The target is an XRE family transcriptional regulator from Bradyrhizobium, or possibly one domain of it. The site addressed here runs along one helix, through the loop that follows, and onto neighboring helices.

Target sequence: MTIHPAIRLLIAEIEVFRGKTGMSSTAFGTLSLNDPKFVSDLHKGRTPSLSTMDKVRAFMQANDRAPSEHAGAA

Starting nanobody: QVQLVESGGGLVQAGGSLRLSCAASGFTLSRYTMHWYRQAPGKEREWVAAIISRTGSTHYADSVKGRFTISRDNAKNTVYLQMNSLKPEDTAVYYCNVEVYIGGGGDDDYWGQGTQVTVSS

The predicted pose of the binder on its target:
Amino acid sequence: MTIHPAIRLLIAEIEVFRGKTGMSSTAFGTLSLNDPKFVSDLHKGRTPSLSTMDKVRAFMQANDRAPSEHAGAA
Amino acid sequence: QVQLVESGGGLVQAGGSLRLSCAASGFTLSRYTMHWYRQAPGKEREWVAAIISRTGSTHYADSVKGRFTISRDNAKNTVYLQMNSLKPEDTAVYYCNVEVYIGGGGDDDYWGQGTQVTVSS
């Protein structure tokens, strides 16, 4: 309830991204930040720095694709 | 033990409606993000919808936006997928899914057995 709205928004973005890509929370944290506990820590109310939030959003933008693409993708 | 059980699938004509249920046990459903996925024969599993932990905000794949509604009933520990204006391309086995953080440690996804939805033209 006291989680900052910007962090609540980030949590929702991550959970939607993980749903779309099939990525586990541990894989997300490891691949984006080398921190396998990052997602669970967010759900426990941890507050990341602004630079960490930027890194996470950049990771999602770079990887926002269906997991199985065999036409025209790299 | 965490368990998810889907029900409500069936055969329906195009343009019809179905409501799927996913009864959860072993965890408090509202504390975790719940997802619906579907898998058609010969295709990869496709994400359909999510309802976000705590806030209850809802999100949908573009292919189902405006036709499907995810919701939950915390008293029954159950998540629903209301499917309206069904099309033959919605034919698939539908699964509910959760990742839980019980006890800390490594997180695992839990999946139900699936429920078949068949939409005839």

Residues are numbered sequentially along each chain, not by an antibody scheme. Every structure, gain, loss and tie below was computed rather than measured.

At the start, the nanobody's framework residues Y37 and W47 rested on the target's first helix around G19, while CDR1 and CDR2 met its R8, A12, E15 and V16. CDR3 reached the target's R18, S25, S40 and H43. Mutations always refer to the nanobody, and each variant was compared with the working design, the best one so far.

## Variant 1: V100K+I102V+D109K

None of these CDR3 residues had a steady contact with the target. The variant scored far below the starting design and could not be placed reliably. The added positive charge may have suited the target's R18 poorly, but the contacts offer no explanation.

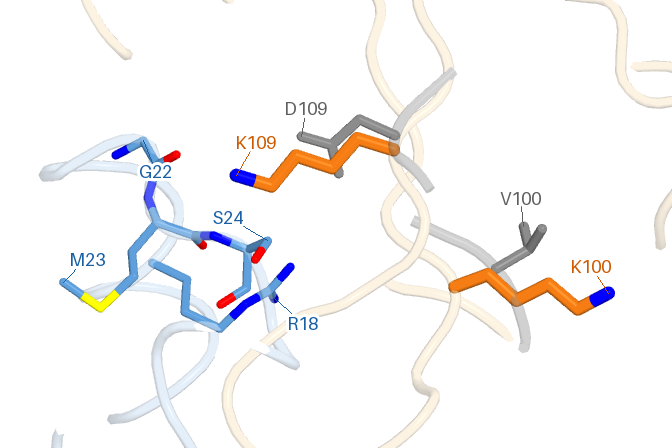
D109K and V100K overlaid on the earlier pose near target R18 and G22 to S24, with old side chains gray, new ones orange and target residues blue. Each close-up shows one of several predicted models, with close polar atoms joined by dashes; the discussion ignores those that don't recur across predictions.

## Variant 2: D107Y

In CDR3, D107 hydrogen-bonded to the target's S25. Tyrosine was predicted to bind better, and this became the working design. Y107 lay against S25 and S40 and hydrogen-bonded to the S40 backbone. With the binder's E99 already supplying an acid nearby, a ring spanning both serines was probably more useful.

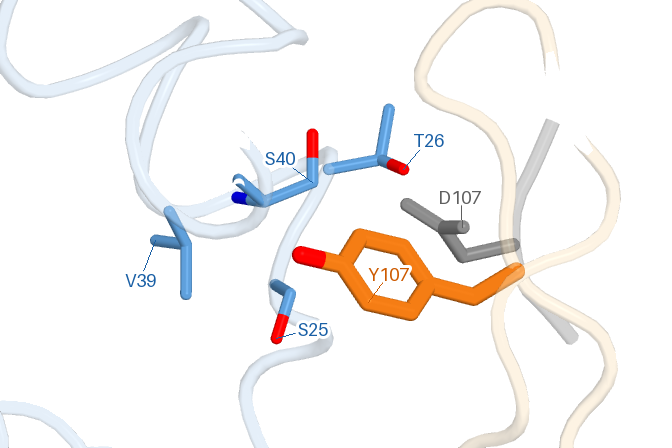
D107Y with target S25, T26, V39 and S40.

## Variant 3: H35D+Y101K+G104P

H35 in CDR1 grazed the target's E15, R18 and G19. In CDR3, Y101 touched S40 and hydrogen-bonded to H43, while G104 brushed K37. The combination was expected to hurt badly, and no dependable complex emerged. An acid near E15, a lost ring or a stiffened loop could each be responsible.

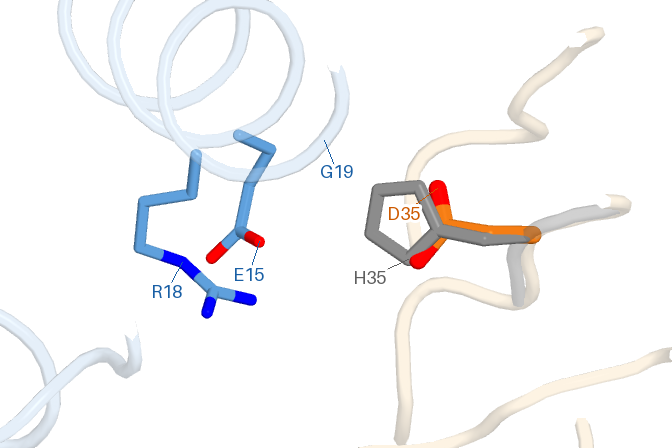
H35D overlaid on the earlier pose, with target E15, R18 and G19.

## Variant 4: I52F+R54L+T55D

In CDR2, I52 touched the target's A12 and E15, R54 hydrogen-bonded to the H43 backbone, and T55 leaned on R8. This variant was expected to be a much weaker binder, with an uncertain placement. Crowding at position 52 or loss of the arginine's hydrogen bond may have contributed.

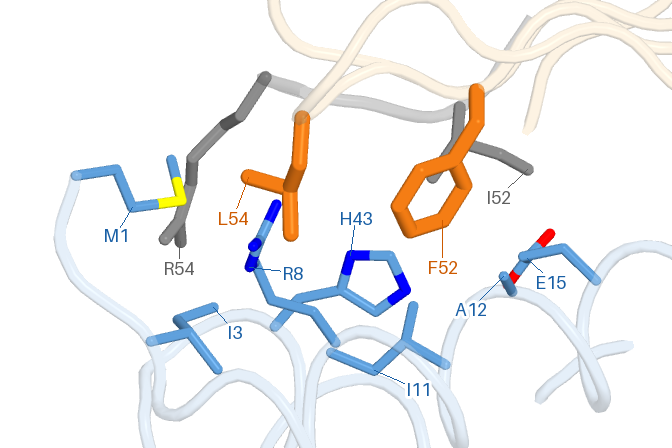
I52F and R54L with target residues including R8, A12, E15 and H43.

## Variant 5: H35Y+S53E+D109R

H35 only skimmed the target's first helix, S53 in CDR2 hydrogen-bonded to its H43, and D109 had no steady partner. The variant scored above the working design, and all three mutations were carried forward.

Y35 lay against E15 and G19 and hydrogen-bonded to the E15 backbone, while the binder's T33 gained a hydrogen bond to E15. E53 kept the bond to H43 and also rested against it. R109 bonded to the backbone of G22 and M23, though close to the like charge of R18. Tyrosine plausibly filled the space over the small G19, but no single mutation can take the credit.

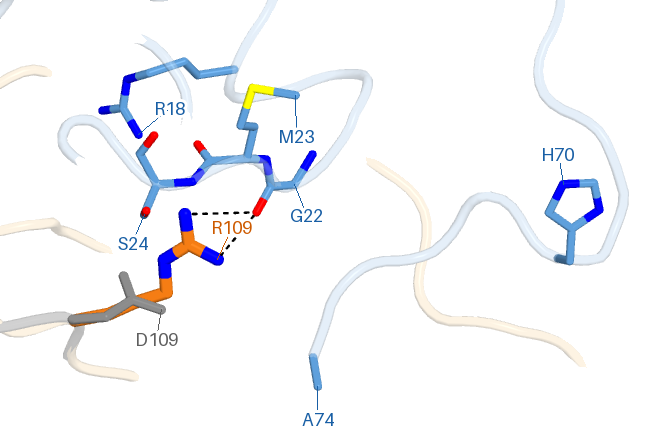
D109R with target residues including R18, G22, M23 and S24.

## Variant 6: I52L

I52 now rested on the target's A12. Leucine was predicted to bind worse and was dropped. It still touched A12, and the binder's Y35 even gained hydrogen bonds to E15 and R18, so the contacts do not explain the decline.

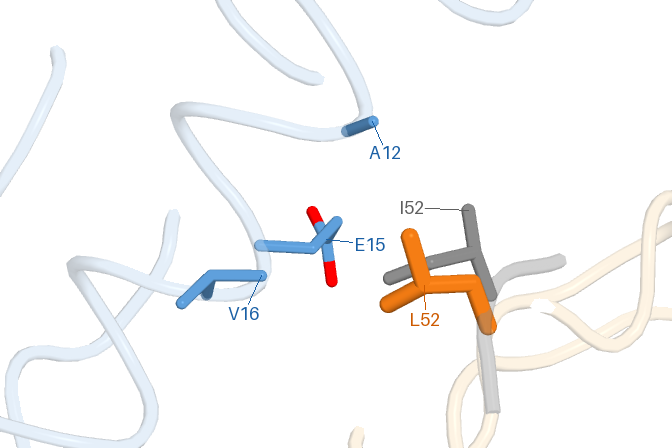
I52L with target A12, E15 and V16.

## Variant 7: Y101S+G104A

Y101 lay against the target's S40 and K44 and hydrogen-bonded to K44, while G104 grazed K37. The pair scored far below the working design. Neither new residue held a steady contact, the nanobody shifted, and its Y107 lost S25 and S40. The Y101 ring may have braced this side of CDR3, although G104A could share the blame.

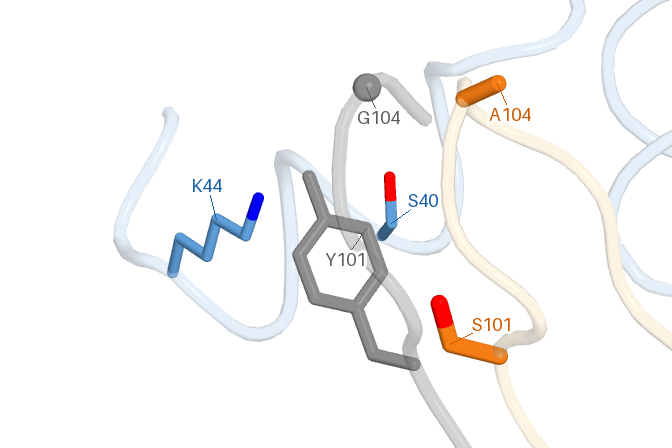
Y101S and G104A with target S40 and K44.

## Variant 8: E99N

E99 in CDR3 formed a salt bridge with the target's R18, touched S24, and hydrogen-bonded to both the side chain and backbone of S25. Asparagine was expected to hurt greatly, and the binding position became uncertain. The likely cause was removing the acid that served R18 and S25 with nothing to replace it.

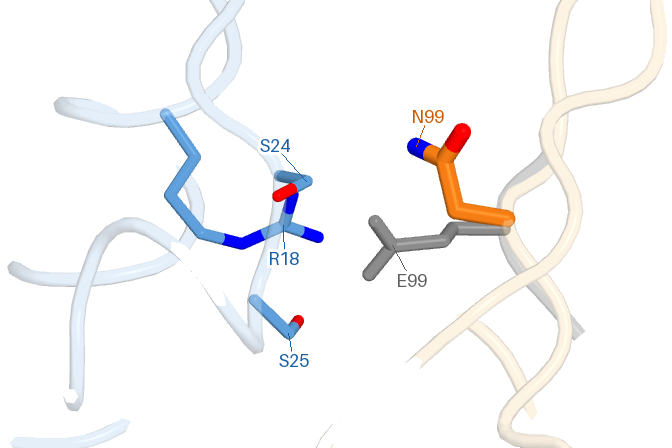
E99N overlaid on the earlier pose, with target R18, S24 and S25.

## Variant 9: E99W

The same glutamate, paired with the target's R18 and S25, was exchanged for a large aromatic residue. Predicted binding was far worse, with no trustworthy arrangement of the two proteins. Again, R18 was presumably left without an acidic partner.

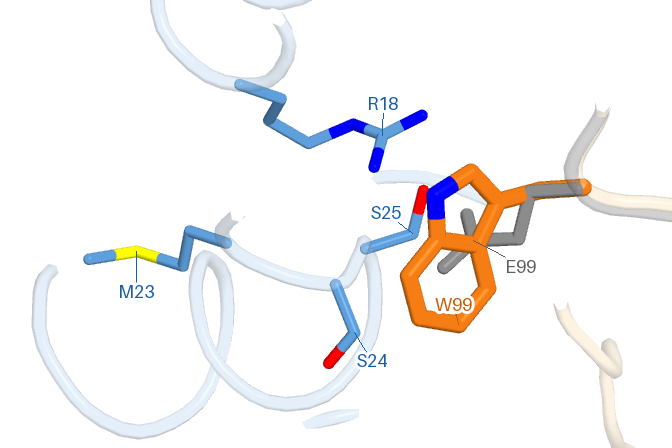
E99W overlaid on the earlier pose, with target R18 and M23 to S25.

## Variant 10: R109T

R109 hydrogen-bonded to the backbone of the target's G22 and M23, close to R18. Threonine scored about level, so arginine stayed. T109 made no steady contact, suggesting that the arginine's bonds were worth little or were offset by repulsion from R18. Variant 5 therefore probably owed more to its other mutations.

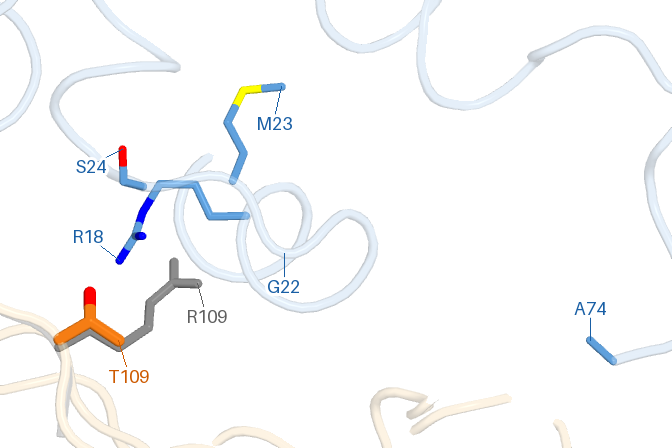
R109T with target residues including R18, G22 and M23.

## Variant 11: Y35G

Y35 covered the target's E15 and G19 and bonded to the E15 backbone. With glycine, the nanobody was expected to be a far weaker binder and had no convincing placement. Removing the ring probably left a hollow against the helix, and glycine may also have loosened the nanobody's own strand.

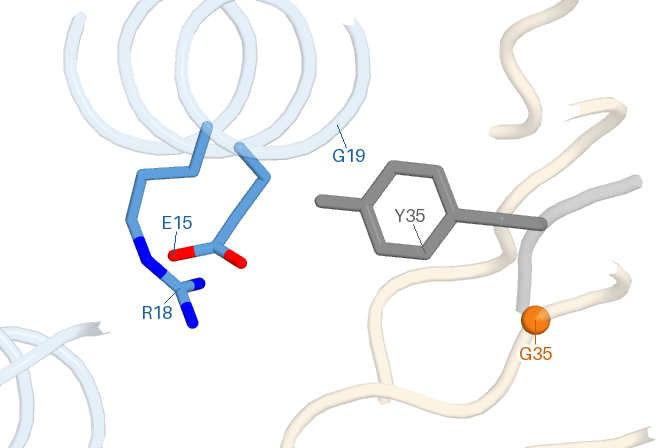
Y35G with target E15, R18 and G19.

## Variant 12: E53W+E99K

E53 hydrogen-bonded to the target's H43, and E99 held R18 and S25. The variant scored far below the working design, and its position was unresolved. Lysine would put a positive charge where R18 had found an acid, a plausible cause that leaves the effect of W53 unknown.

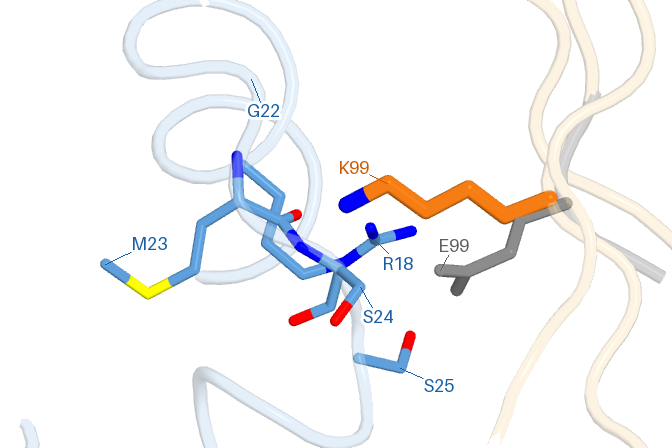
E99K overlaid on the earlier pose, with target R18 and G22 to S25.

## Variant 13: E53S+G105D

E53 sat against the target's H43, while the backbone of G105 in CDR3 hydrogen-bonded to T26. Together, the mutations were expected to hurt and were not kept. S53 only grazed H43, D105 brushed K37 without the T26 bond, and the binder's Y101 lost S40. Either mutation could have loosened the fit.

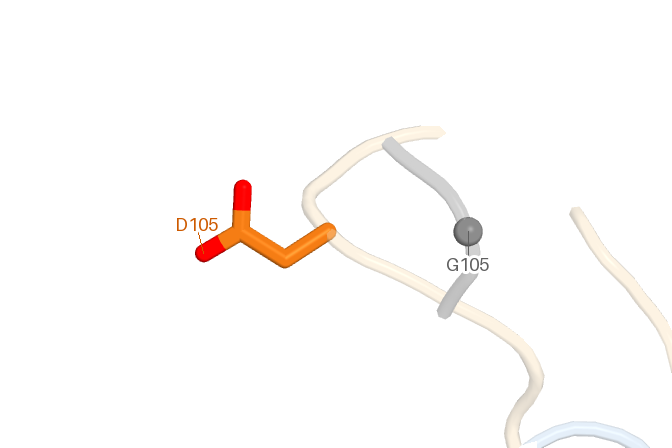
G105D, with the old binder overlaid on the new pose and no target residue close enough to draw.

## Variant 14: Y107Q

Y107 spanned the target's S25 and S40 and bonded to the S40 backbone. Glutamine was predicted to bind worse. It merely skimmed S24, S25 and T26, and new CDR2 contacts with E15 and H43 apparently did not compensate. It probably offered neither a ring's broad surface nor an acid's charge.

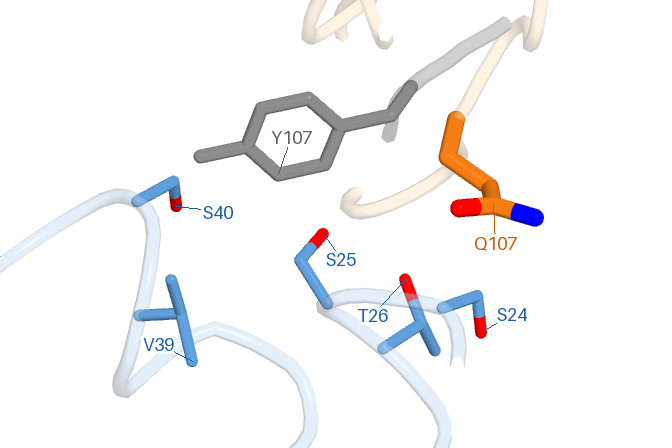
Y107Q with target S24 to T26, V39 and S40.

## Variant 15: G105P

The G105 backbone hydrogen-bonded to the target's T26. Proline scored below the working design. It made no steady contact, and the binder's Y107 lost its S25 contact and its bond to S40. Proline lacks a backbone NH and restricts the chain, so the loop may have needed glycine's freedom.

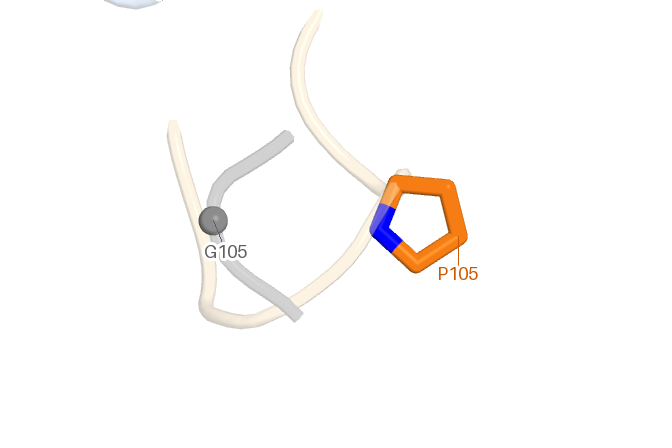
G105P, with the old binder overlaid on the new pose and no target residue close enough to draw.

## Variant 16: E99W+Y107D

E99 held the target's R18 and S25, while Y107 bridged S25 and S40. This variant was expected to be a stronger binder and became the working design.

The nanobody shifted, and W99 settled against G22, M23 and S24. D107 took over the R18 salt bridge and hydrogen-bonded to the side chains and backbone of S25 and T26. The binder's Y35 also gained a bond to R18. Since E99W alone had scored far lower, the aspartate probably made tryptophan viable by inheriting the glutamate's job.

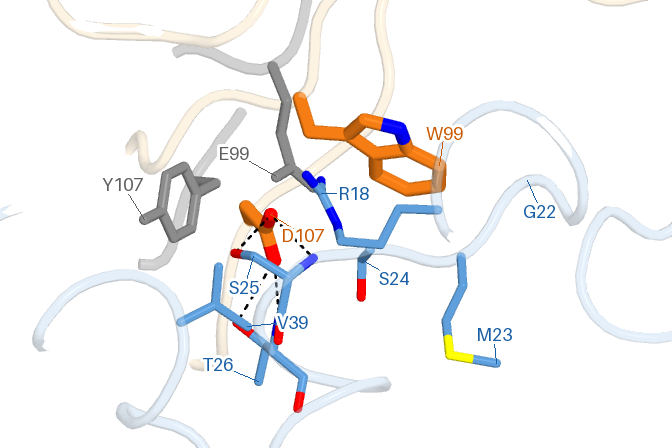
Y107D and E99W with target residues including R18 and G22 to T26.

## Variant 17: T33Y+R54N

T33 in CDR1 touched and hydrogen-bonded to the target's E15, and R54 bonded to the H43 backbone. The pair was predicted to bind far worse and gave no reliable complex. Tyrosine may have crowded E15, or asparagine may have fallen short of H43.

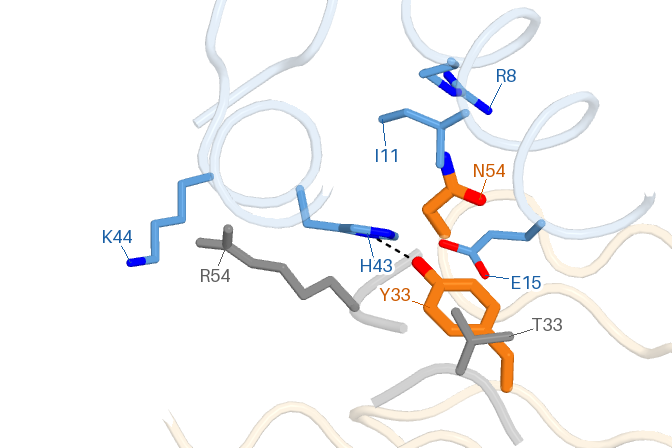
T33Y and R54N with target residues including E15, H43 and K44.

## What this target wants

Variant 16 was the best design, scoring far above the start with a confidently modelled interface. It carried H35Y+S53E+E99W+D109R, with position 107 back at its original aspartate.

Final nanobody: QVQLVESGGGLVQAGGSLRLSCAASGFTLSRYTMYWYRQAPGKEREWVAAIIERTGSTHYADSVKGRFTISRDNAKNTVYLQMNSLKPEDTAVYYCNVWVYIGGGGDDRYWGQGTQVTVSS

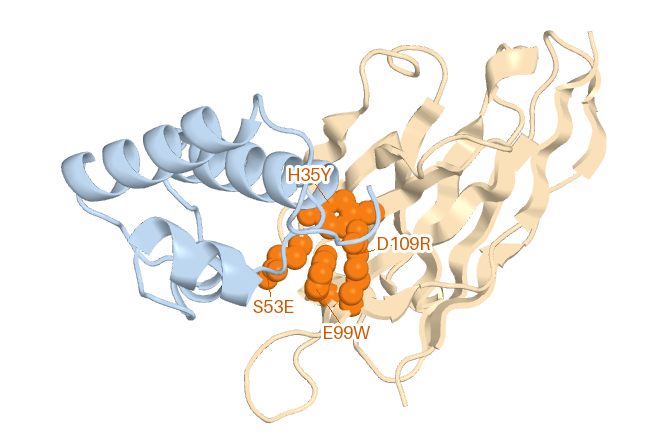
The final complex, with the target pale blue, the binder pale orange and side chains that differ from the start as orange spheres.

Above all, the predictions favored an acid that pairs with the target's R18 and accepts hydrogen bonds around S25. The binder's E99 could do this alongside Y107, but D107 with W99 covering the target's G22 to S24 loop scored higher.

Against the target's first helix, the favored design placed aromatic residues Y35, Y37 and W47 around G19, a small polar T33 at E15, and isoleucine rather than leucine at position 52. The binder's E53 and R54 met H43 and its Y101 met S25 and S40, though none of these was mutated alone. Position 109 tolerated either arginine or threonine.

The predictions argued against removing the acid at R18 without a replacement, stripping the ring from binder position 35, or putting proline at position 105. They also showed that a mutation that scores poorly alone can be part of a better design when a second one restores the interaction it removed.